# Side-chain substitutions in a minibinder against a stress-response A/B barrel protein

The target was a stress-response A/B barrel domain-containing protein from Microbotryomycetes: MVVHHIVLFKLKPELTQEQRDTFLPICQEGLAKVPYGTSDAMGPPIYDAKAAGYEYGLYRQLKDIEEFQAYRACPEHMSLITGIVAERVAEMVSFQIEA

The starting design was a minibinder of 79 residues: SPEEAQLLKDADAVLATGDWVATFSFASQLINKAEMEKDPSKKAFLENLTESVKLKAQERGIGGKTPEQIDHIFKVLHQ

Modelled complex:
Amino acid sequence: MVVHHIVLFKLKPELTQEQRDTFLPICQEGLAKVPYGTSDAMGPPIYDAKAAGYEYGLYRQLKDIEEFQAYRACPEHMSLITGIVAERVAEMVSFQIEA
Amino acid sequence: SPEEAQLLKDADAVLATGDWVATFSFASQLINKAEMEKDPSKKAFLENLTESVKLKAQERGIGGKTPEQIDHIFKVLHQ
């Protein structure tokens, strides 16, 4: 069953405007290198007032739980996690559904 | 068990490389295994080994990271 992987990000408040503005394109470039998952979408919320302070959302499809676990642990994804995500993200929510 | 003995050996090997991407990838694999594990004893082993890897990474300054940076990385890994 397909895994719909959803992540919401709050960036660190002390970032420069350049660091805030480059978060999206750097993440998109890194995610393009990840060999697991399809149907990517990443961007800011349409409605800030409804977003509970989250500044970016990420969506990715994995074909099953096994592929999601491979995605999570692969070197390409780990470079994003230990790099820009750890450096710039204050809080995140990770949420997965099967449908 | 043989699987647990191998994981202990693998943890020592990855930590010895000093490669922070490989070390945190290994930790993520342990977290995945623990999240799917139904046997409380095996789950506790995986969780304890994950904590041991984190503590050793902090002691060794893997990747030039501070203990606080490694704490934050492990919080992200659990997401």
């Amino acid at each position: 069953m397909v895994v719909h992987h959803i992540v919401l990000f709050k960036l660190k408040p002390e970032l420069t405007q350049e660091q805030r503005d480059t978060f999206l394109p750097i993440c998109q470039e890194g995610l393009a290198k990840v060999p697991y998952g399809t149907s990517d979408a990443m961007g800011p919320p349409i409605y800030d007032a409804k977003a509970a302070g989250y500044e970016y959302g990420l969506y990715r499809q994995l074909k099953d739980i096994e592929e999601f676990q491979a995605y999570r642990a692969c070197p390409e994804h780990m470079s994003l996690i230990t790099g820009i995500v750890a450096e710039r993200v204050a809080e995140m929510v990770s949420f997965q559904i099967e449908a | 068990s043989p699987e647990e003995a191998q994981l202990l050996k693998d943890a020592d090997a990855v930590l010895a490389t000093g490669d922070w991407v490989a070390t945190f990838s290994f930790a993520s694999q342990l977290i995945n295994k623990a999240e799917m594990e139904k046997d409380p004893s095996k789950k506790a082993f995986l969780e304890n080994l994950t904590e041991s890897v984190k503590l050793k990474a902090q002691e060794r300054g893997i990747g030039g990271k501070t203990p606080e940076q490694i704490d934050h990385i492990f919080k992200v890994l659990h997401q």

The site ran along a mostly helical stretch of the target and onto a neighboring strand. It had a polar end, at Gln69 and Arg72, and a largely nonpolar surface that included Pro75, Met78, Ile81, Thr82, Ala86 and Met92.

The binder met this site with two helices. Along helix 2, Trp20, Val21 and Phe24 covered nonpolar surface, Ser25 and Ser28 faced target Ala73, and Asn32 and Glu35 reached the polar end. Helix 4 presented His72, Ile73, Val76 and Leu77, and the terminal Gln79 lay against the target's strand.

All the complexes described here were modeled, so every contact and binding outcome is a prediction rather than a measurement.

## Step 1: V76Y

Replacing the binder's Val76 with tyrosine left predicted binding about the same. From helix 4, valine had rested against target Ile81 and Met92. Tyrosine kept Met92, exchanged Ile81 for Val85 and formed a hydrogen bond to the backbone of target Val89. Binder Asn32 also gained a backbone hydrogen bond to target Gln69. These additions brought no net benefit, and the starting design stayed in place.

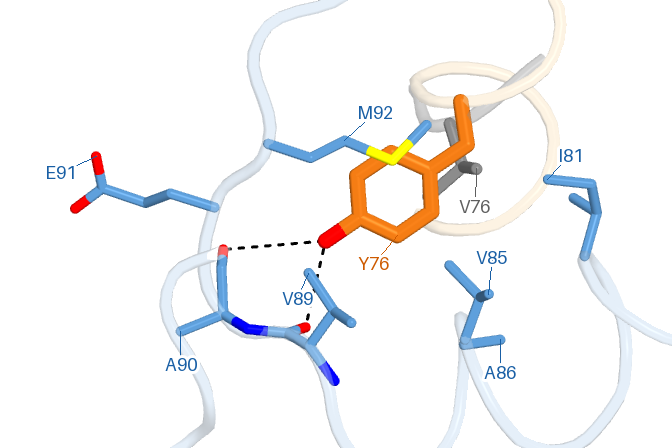
V76Y near target Ile81, Val85, Val89 and Met92, with the old side chain in gray, the new one in orange and the target's residues in blue. Only one of the repeated predictions is pictured each time, with dashes for its possible hydrogen bonds; the description keeps to bonds found in a majority of the models.

## Step 2: S28M

With methionine in place of Ser28, on the binder's helix 2, predicted affinity was higher. Serine had reached only target Ala73, whereas methionine also lay against Arg72 and Met78. Its long, flexible side chain probably filled space between the polar end of the site and the nonpolar surface. This became the best design so far.

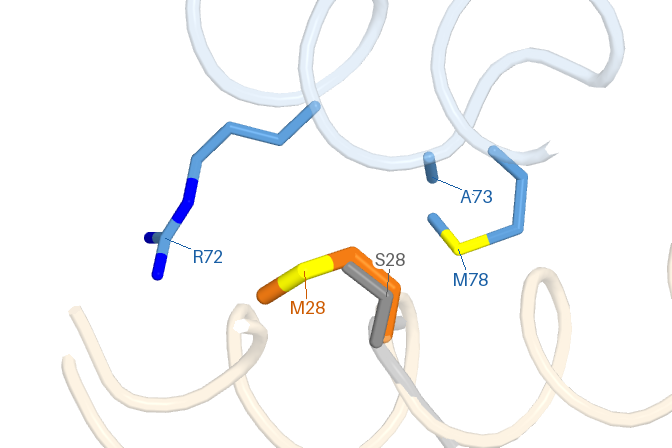
S28M beside target Arg72, Ala73 and Met78.

## Step 3: V76L

Leucine at binder position 76 made predicted binding much stronger. Where valine had touched target Ile81 and Met92, leucine touched Val85, Ala86 and Met92. One extra carbon seems to have given it a better reach into this hydrophobic patch, and leucine also generally suits a helix better than valine does. V76L was carried forward with S28M.

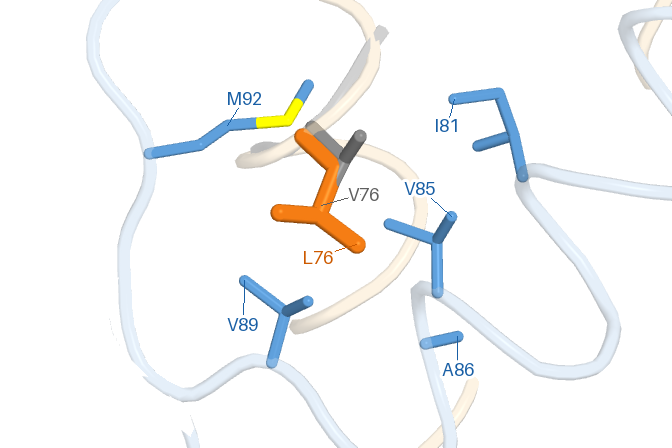
V76L among target Ile81, Val85, Ala86 and Met92.

## Step 4: M28Y

Changing the binder's Met28 to tyrosine had a large negative predicted effect. Tyrosine still met target Arg72 and Met78, and even formed a hydrogen bond to Arg72, but it lost Ala73. Its neighbors suffered too: the backbone-mediated hydrogen bonds between binder Asn32 and target Gln69 disappeared, as did the one between binder Leu77 and target Arg72. The rigid ring may have pushed these partners out of alignment. Methionine stayed.

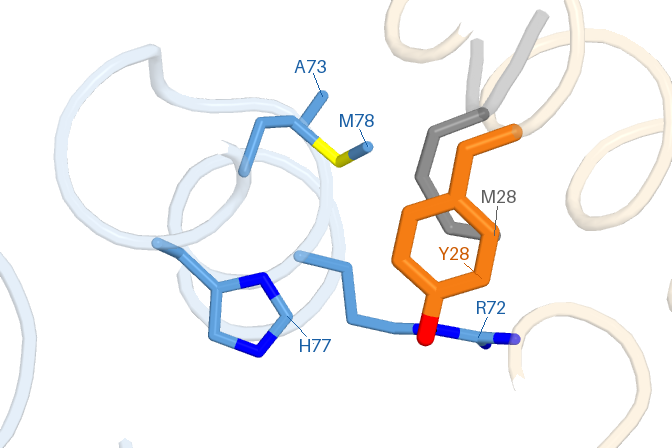
M28Y with target Arg72, Ala73, His77 and Met78.

## Step 5: N32Q

Lengthening the binder's Asn32 to glutamine made little difference to predicted affinity. Asparagine, on helix 2, had formed hydrogen bonds with both Gln69 and Arg72 of the target. Glutamine retained the bond to the Gln69 backbone and leaned against Arg72 without bonding to it. Either amide apparently served here, and asparagine was retained.

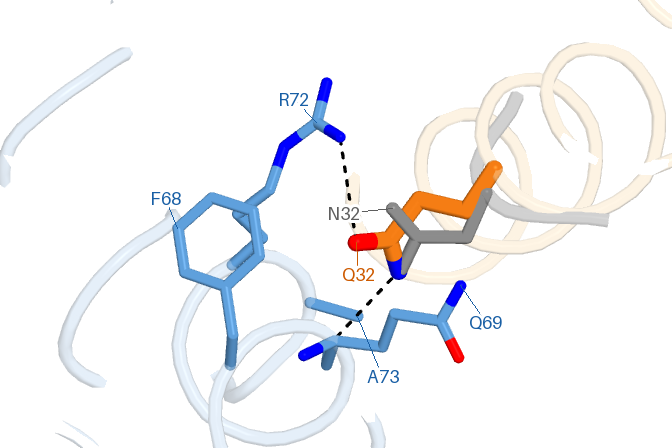
N32Q near target Phe68, Gln69, Arg72 and Ala73.

## Step 6: L76A

When Leu76 was cut back to alanine, the design was far less likely to bind, by the model. Leucine had nestled against target Val85, Ala86 and Met92, while alanine only grazed Ile81 and Met92. Binder His72 also lost its hydrogen bond to the backbone of target Ala86. Since alanine is an excellent helix former, leucine's advantage probably lay mainly in the surface it buried. Leucine was kept.

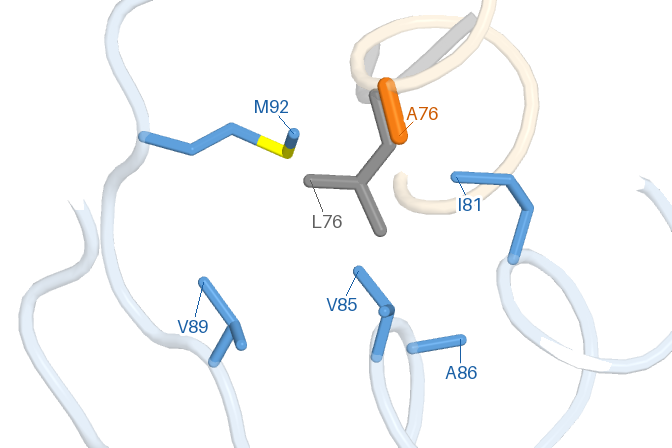
L76A facing target Ile81, Val85, Ala86 and Met92.

## Step 7: M28Q and Q79S

Together, M28Q on helix 2 and Q79S at the binder's terminus gave weaker predicted binding. Gln28 touched the same target residues as methionine, and Ser79 preserved both the contact with target Met92 and the backbone hydrogen bond to Ser94. Elsewhere, binder Val21 gained target Met78 and binder Leu76 gained Ile81, while the backbone of binder Asn32 lost its bond to target Gln69. These mixed shifts did not clearly explain the decline, and neither substitution was kept.

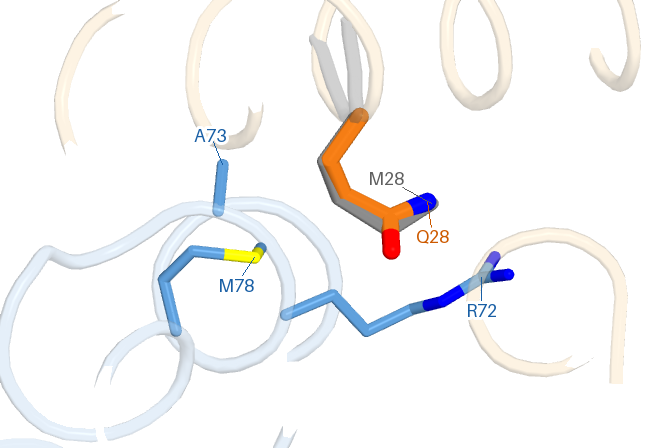
M28Q next to target Arg72, Ala73 and Met78.

## Step 8: V21W and L76V

The predicted effect of pairing V21W with L76V was roughly neutral. On helix 2, Trp21 extended valine's contact with target Pro75 to Met78 and Ser79. On helix 4, Val76 gave up target Val85 and Ala86, returning to Ile81 and Met92. Other contacts rearranged, with binder Met36 reaching target Gln69 and binder Ser25 losing its bond to target Ala73.

Given leucine's large advantage in step 3, tryptophan may have offset a loss at position 76, but it was not tried alone. The best design so far was unchanged.

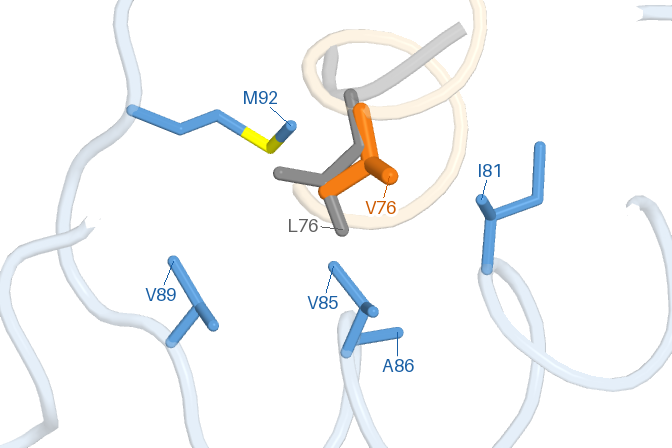
L76V among target Ile81, Val85, Ala86 and Met92.

## Step 9: M28L and L77F

Predicted affinity was much lower with M28L and L77F combined. Binder Leu28 reached only target Met78, losing Arg72 and Ala73. On helix 4, Leu77 had touched target Met78 and bonded to Arg72 through its backbone, whereas phenylalanine lay against Ile81 and Met92. Binder Asn32 also lost hydrogen bonds with target Gln69, and binder Val21 left target Pro75. Both substitutions plausibly loosened the hold around Arg72, though their shares could not be separated. The pair was dropped.

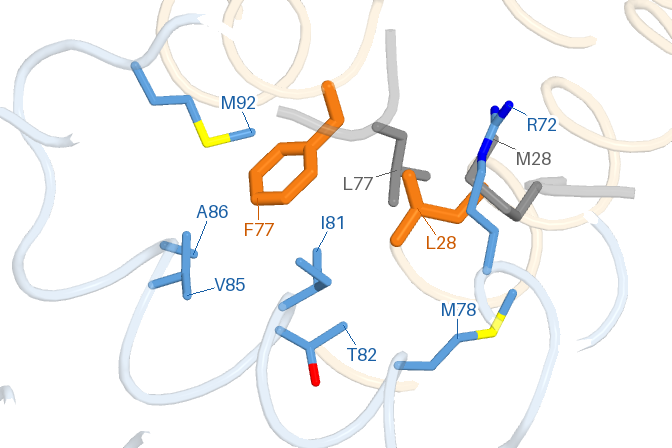
M28L and L77F with target Arg72, Met78, Ile81 and Met92.

## Step 10: N32T

Threonine in place of the binder's Asn32 weakened predicted binding. It still touched target Gln69 and bonded to Arg72, but the hydrogen bonds with Gln69 were gone, along with the one from the backbone of binder Leu77 to target Arg72. Asparagine and glutamine had both reached the Gln69 backbone, which suggests that threonine's short, branched side chain missed a useful interaction. Asn32 remained.

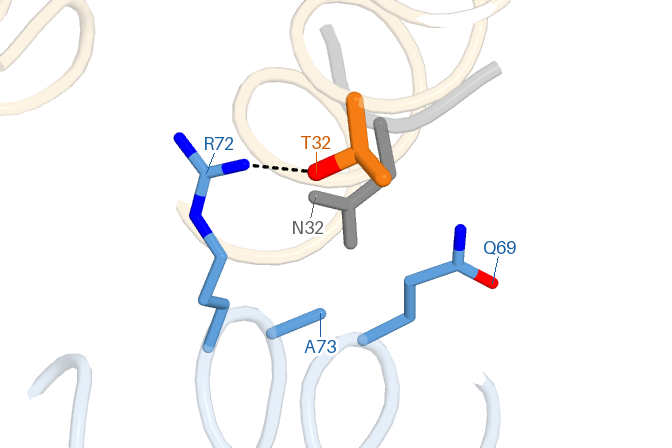
N32T beside target Gln69, Arg72 and Ala73.

## Step 11: M28V and H72L

With M28V and H72L, the design was less likely to bind, by the model. Valine retained methionine's partners, target Arg72, Ala73 and Met78. On the binder's helix 4, Leu72 still touched target Ala86, but its hydrocarbon side chain could not replace histidine's hydrogen bonds to the backbones of Ala86 and Val89. That loss may have outweighed new bonds near the binder's terminus, although valine could also have contributed. Neither substitution went forward.

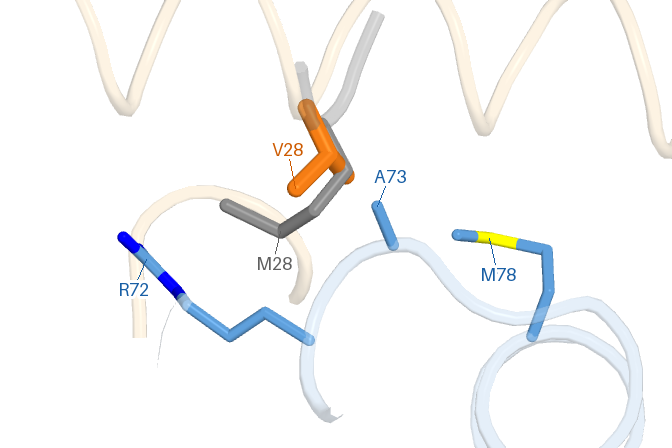
M28V against target Arg72, Ala73 and Met78.

## Step 12: V53I

Exchanging Val53 for isoleucine left predicted affinity essentially unchanged. This position lay on the binder's helix 3, and neither side chain made lasting contact with the target, so the extra carbon presumably had nothing to add to the interface. Valine stayed.

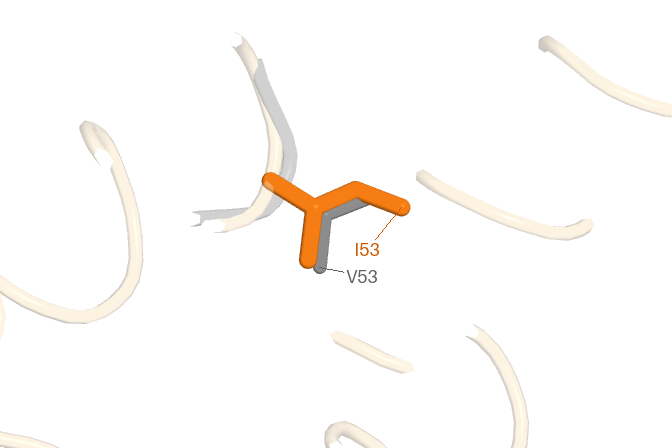
V53I, with no target residue close enough to be drawn.

## Step 13: W20L

Replacing Trp20 with leucine, on the binder's helix 2, had a large positive predicted effect. Both side chains rested on target Thr82, and the only new contact was between binder Val21 and target Met78. The smaller residue may have let the helix settle more comfortably, but the contacts alone did not account for so large a gain. W20L joined S28M and V76L in the best design so far.

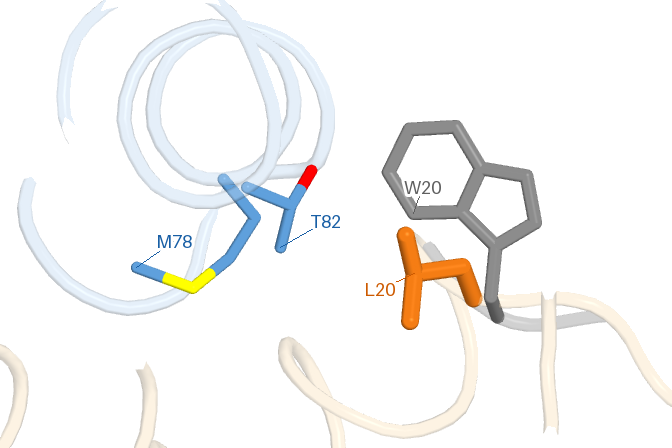
W20L near target Met78 and Thr82.

## Step 14: Q29D

Predicted binding held about steady when the binder's Gln29 became aspartate. Although it sat next to Met28 on helix 2, this residue only brushed target Ala73 in either form. The new negative charge was probably too peripheral to matter, and it was not adopted.

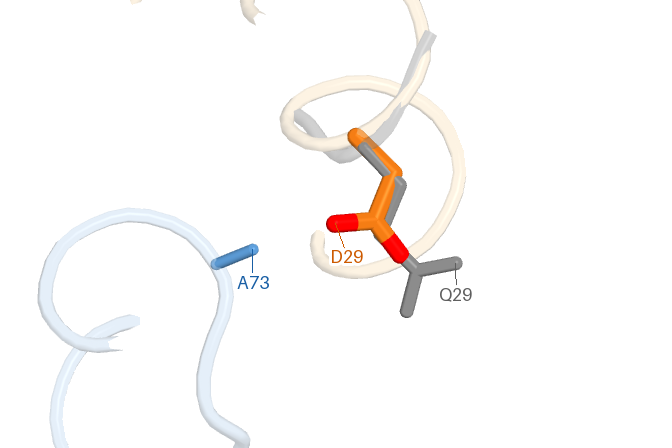
Q29D beside target Ala73.

## Step 15: F24A and H72W

The combination of F24A and H72W gave higher predicted affinity. On helix 2, Phe24 had by then been touching only target Thr82, and alanine touched Met78 instead. On helix 4, Trp72 lost histidine's hydrogen bond to target Val89 but kept the one to the Ala86 backbone, and its ring covered Ala90 as well as Ala86. Binder Leu76 also gained target Ile81.

Unlike the leucine of step 11, tryptophan offered a hydrogen-bond donor along with nonpolar surface. That may have helped, as may the removal of bulk at position 24, but neither change was isolated. Both were carried forward.

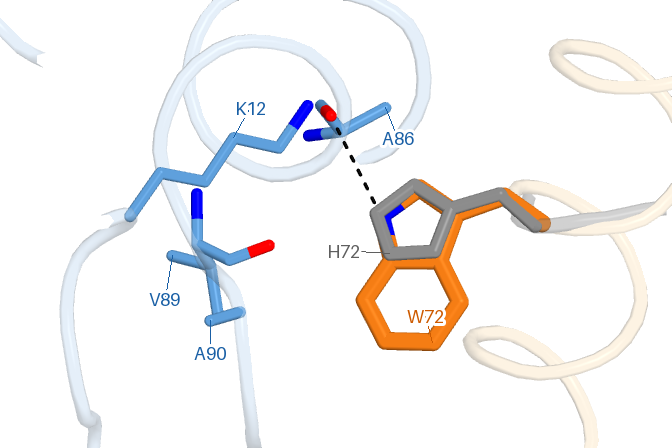
H72W with target Lys12, Ala86, Val89 and Ala90.

## Step 16: M28Q

Made alone in this updated binder, M28Q had no appreciable predicted effect. Glutamine, like methionine, spanned target Arg72, Ala73 and Met78, suggesting that length and flexibility mattered more here than strict hydrophobicity. The result hinted that Q79S had been the liability in step 7, although the surrounding design had since changed. Met28 was retained.

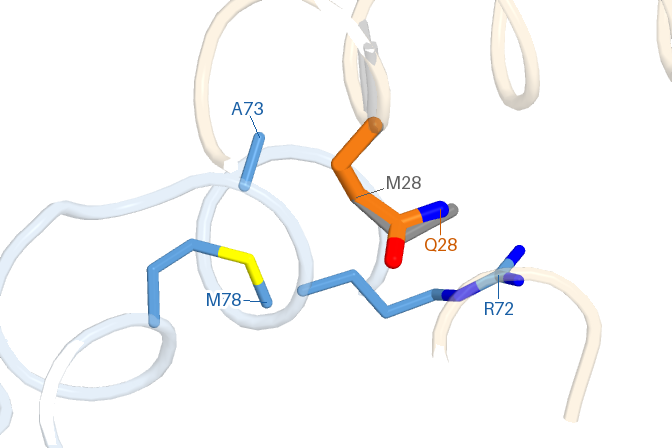
M28Q alongside target Arg72, Ala73 and Met78.

## Step 17: L76Y

Predicted binding was weaker with tyrosine in place of the binder's Leu76. Tyrosine kept target Ile81, Val85 and Met92 but lost Ala86. Binder Trp72 picked up target Val85 and Val89 while giving up Ala90 and its hydrogen bond to Ala86, and binder Met28 lost target Met78. The larger ring may have crowded its neighbors. This agreed with steps 1 and 3, where tyrosine only matched valine and leucine surpassed it. Leucine stayed.

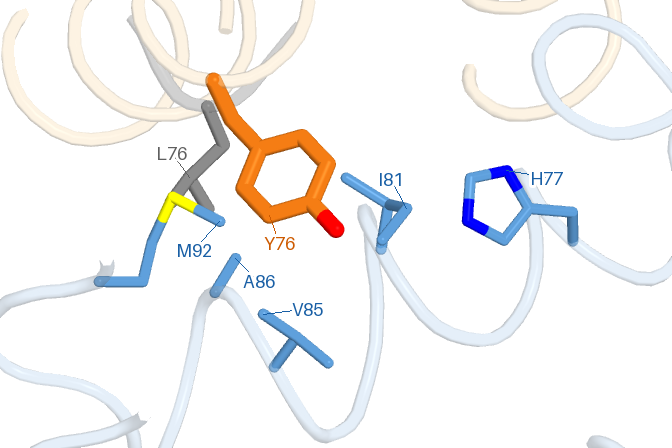
L76Y among target Ile81, Val85, Ala86 and Met92.

## The design with W20L, F24A, S28M, H72W and V76L

The best design overall came from step 15. Its modeled interface was confident, and its predicted binding was much stronger than that of the start.

Its sequence was: SPEEAQLLKDADAVLATGDLVATASFAMQLINKAEMEKDPSKKAFLENLTESVKLKAQERGIGGKTPEQIDWIFKLLHQ

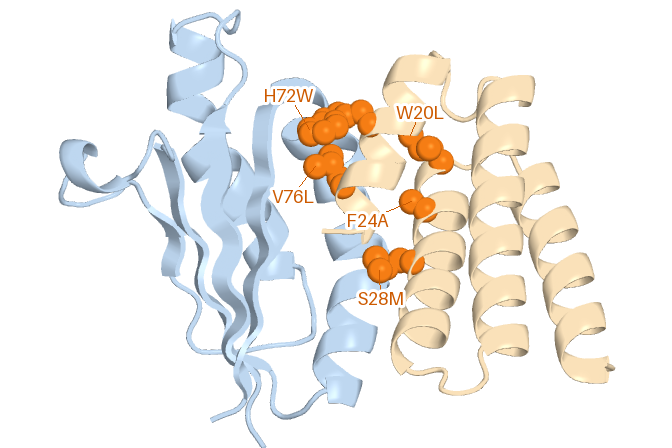
The whole final complex, with the target in pale blue, the binder in pale orange and the side chains that differ from the start as orange spheres.

## What this target wants from a binder

The predictions favored a medium-sized aliphatic side chain at binder position 76, facing target Ile81, Val85, Ala86 and Met92. Leucine did better there than alanine, valine or tyrosine. They also strongly favored leucine over tryptophan at position 20, against target Thr82. At position 28, they preferred a long, flexible side chain across target Arg72, Ala73 and Met78, either methionine or, in the final setting, glutamine.

Around this core, the models favored hydrogen bonds to the target's backbone, from an amide at binder position 32 to Gln69 and probably from a ring donor at position 72 to Ala86. Tryptophan's advantage there was seen only together with Ala24. The final interface also retained the salt bridge from binder Glu35 to target Arg72, and the backbone bonds from binder Leu77 and Gln79 to target Arg72 and Ser94, respectively.

The predictions argued against a tiny or aromatic residue at 76, tyrosine at 28, threonine at 32, and Leu28 paired with Phe77. Overall, they favored side chains that filled the available space while leaving their neighbors' hydrogen bonds intact.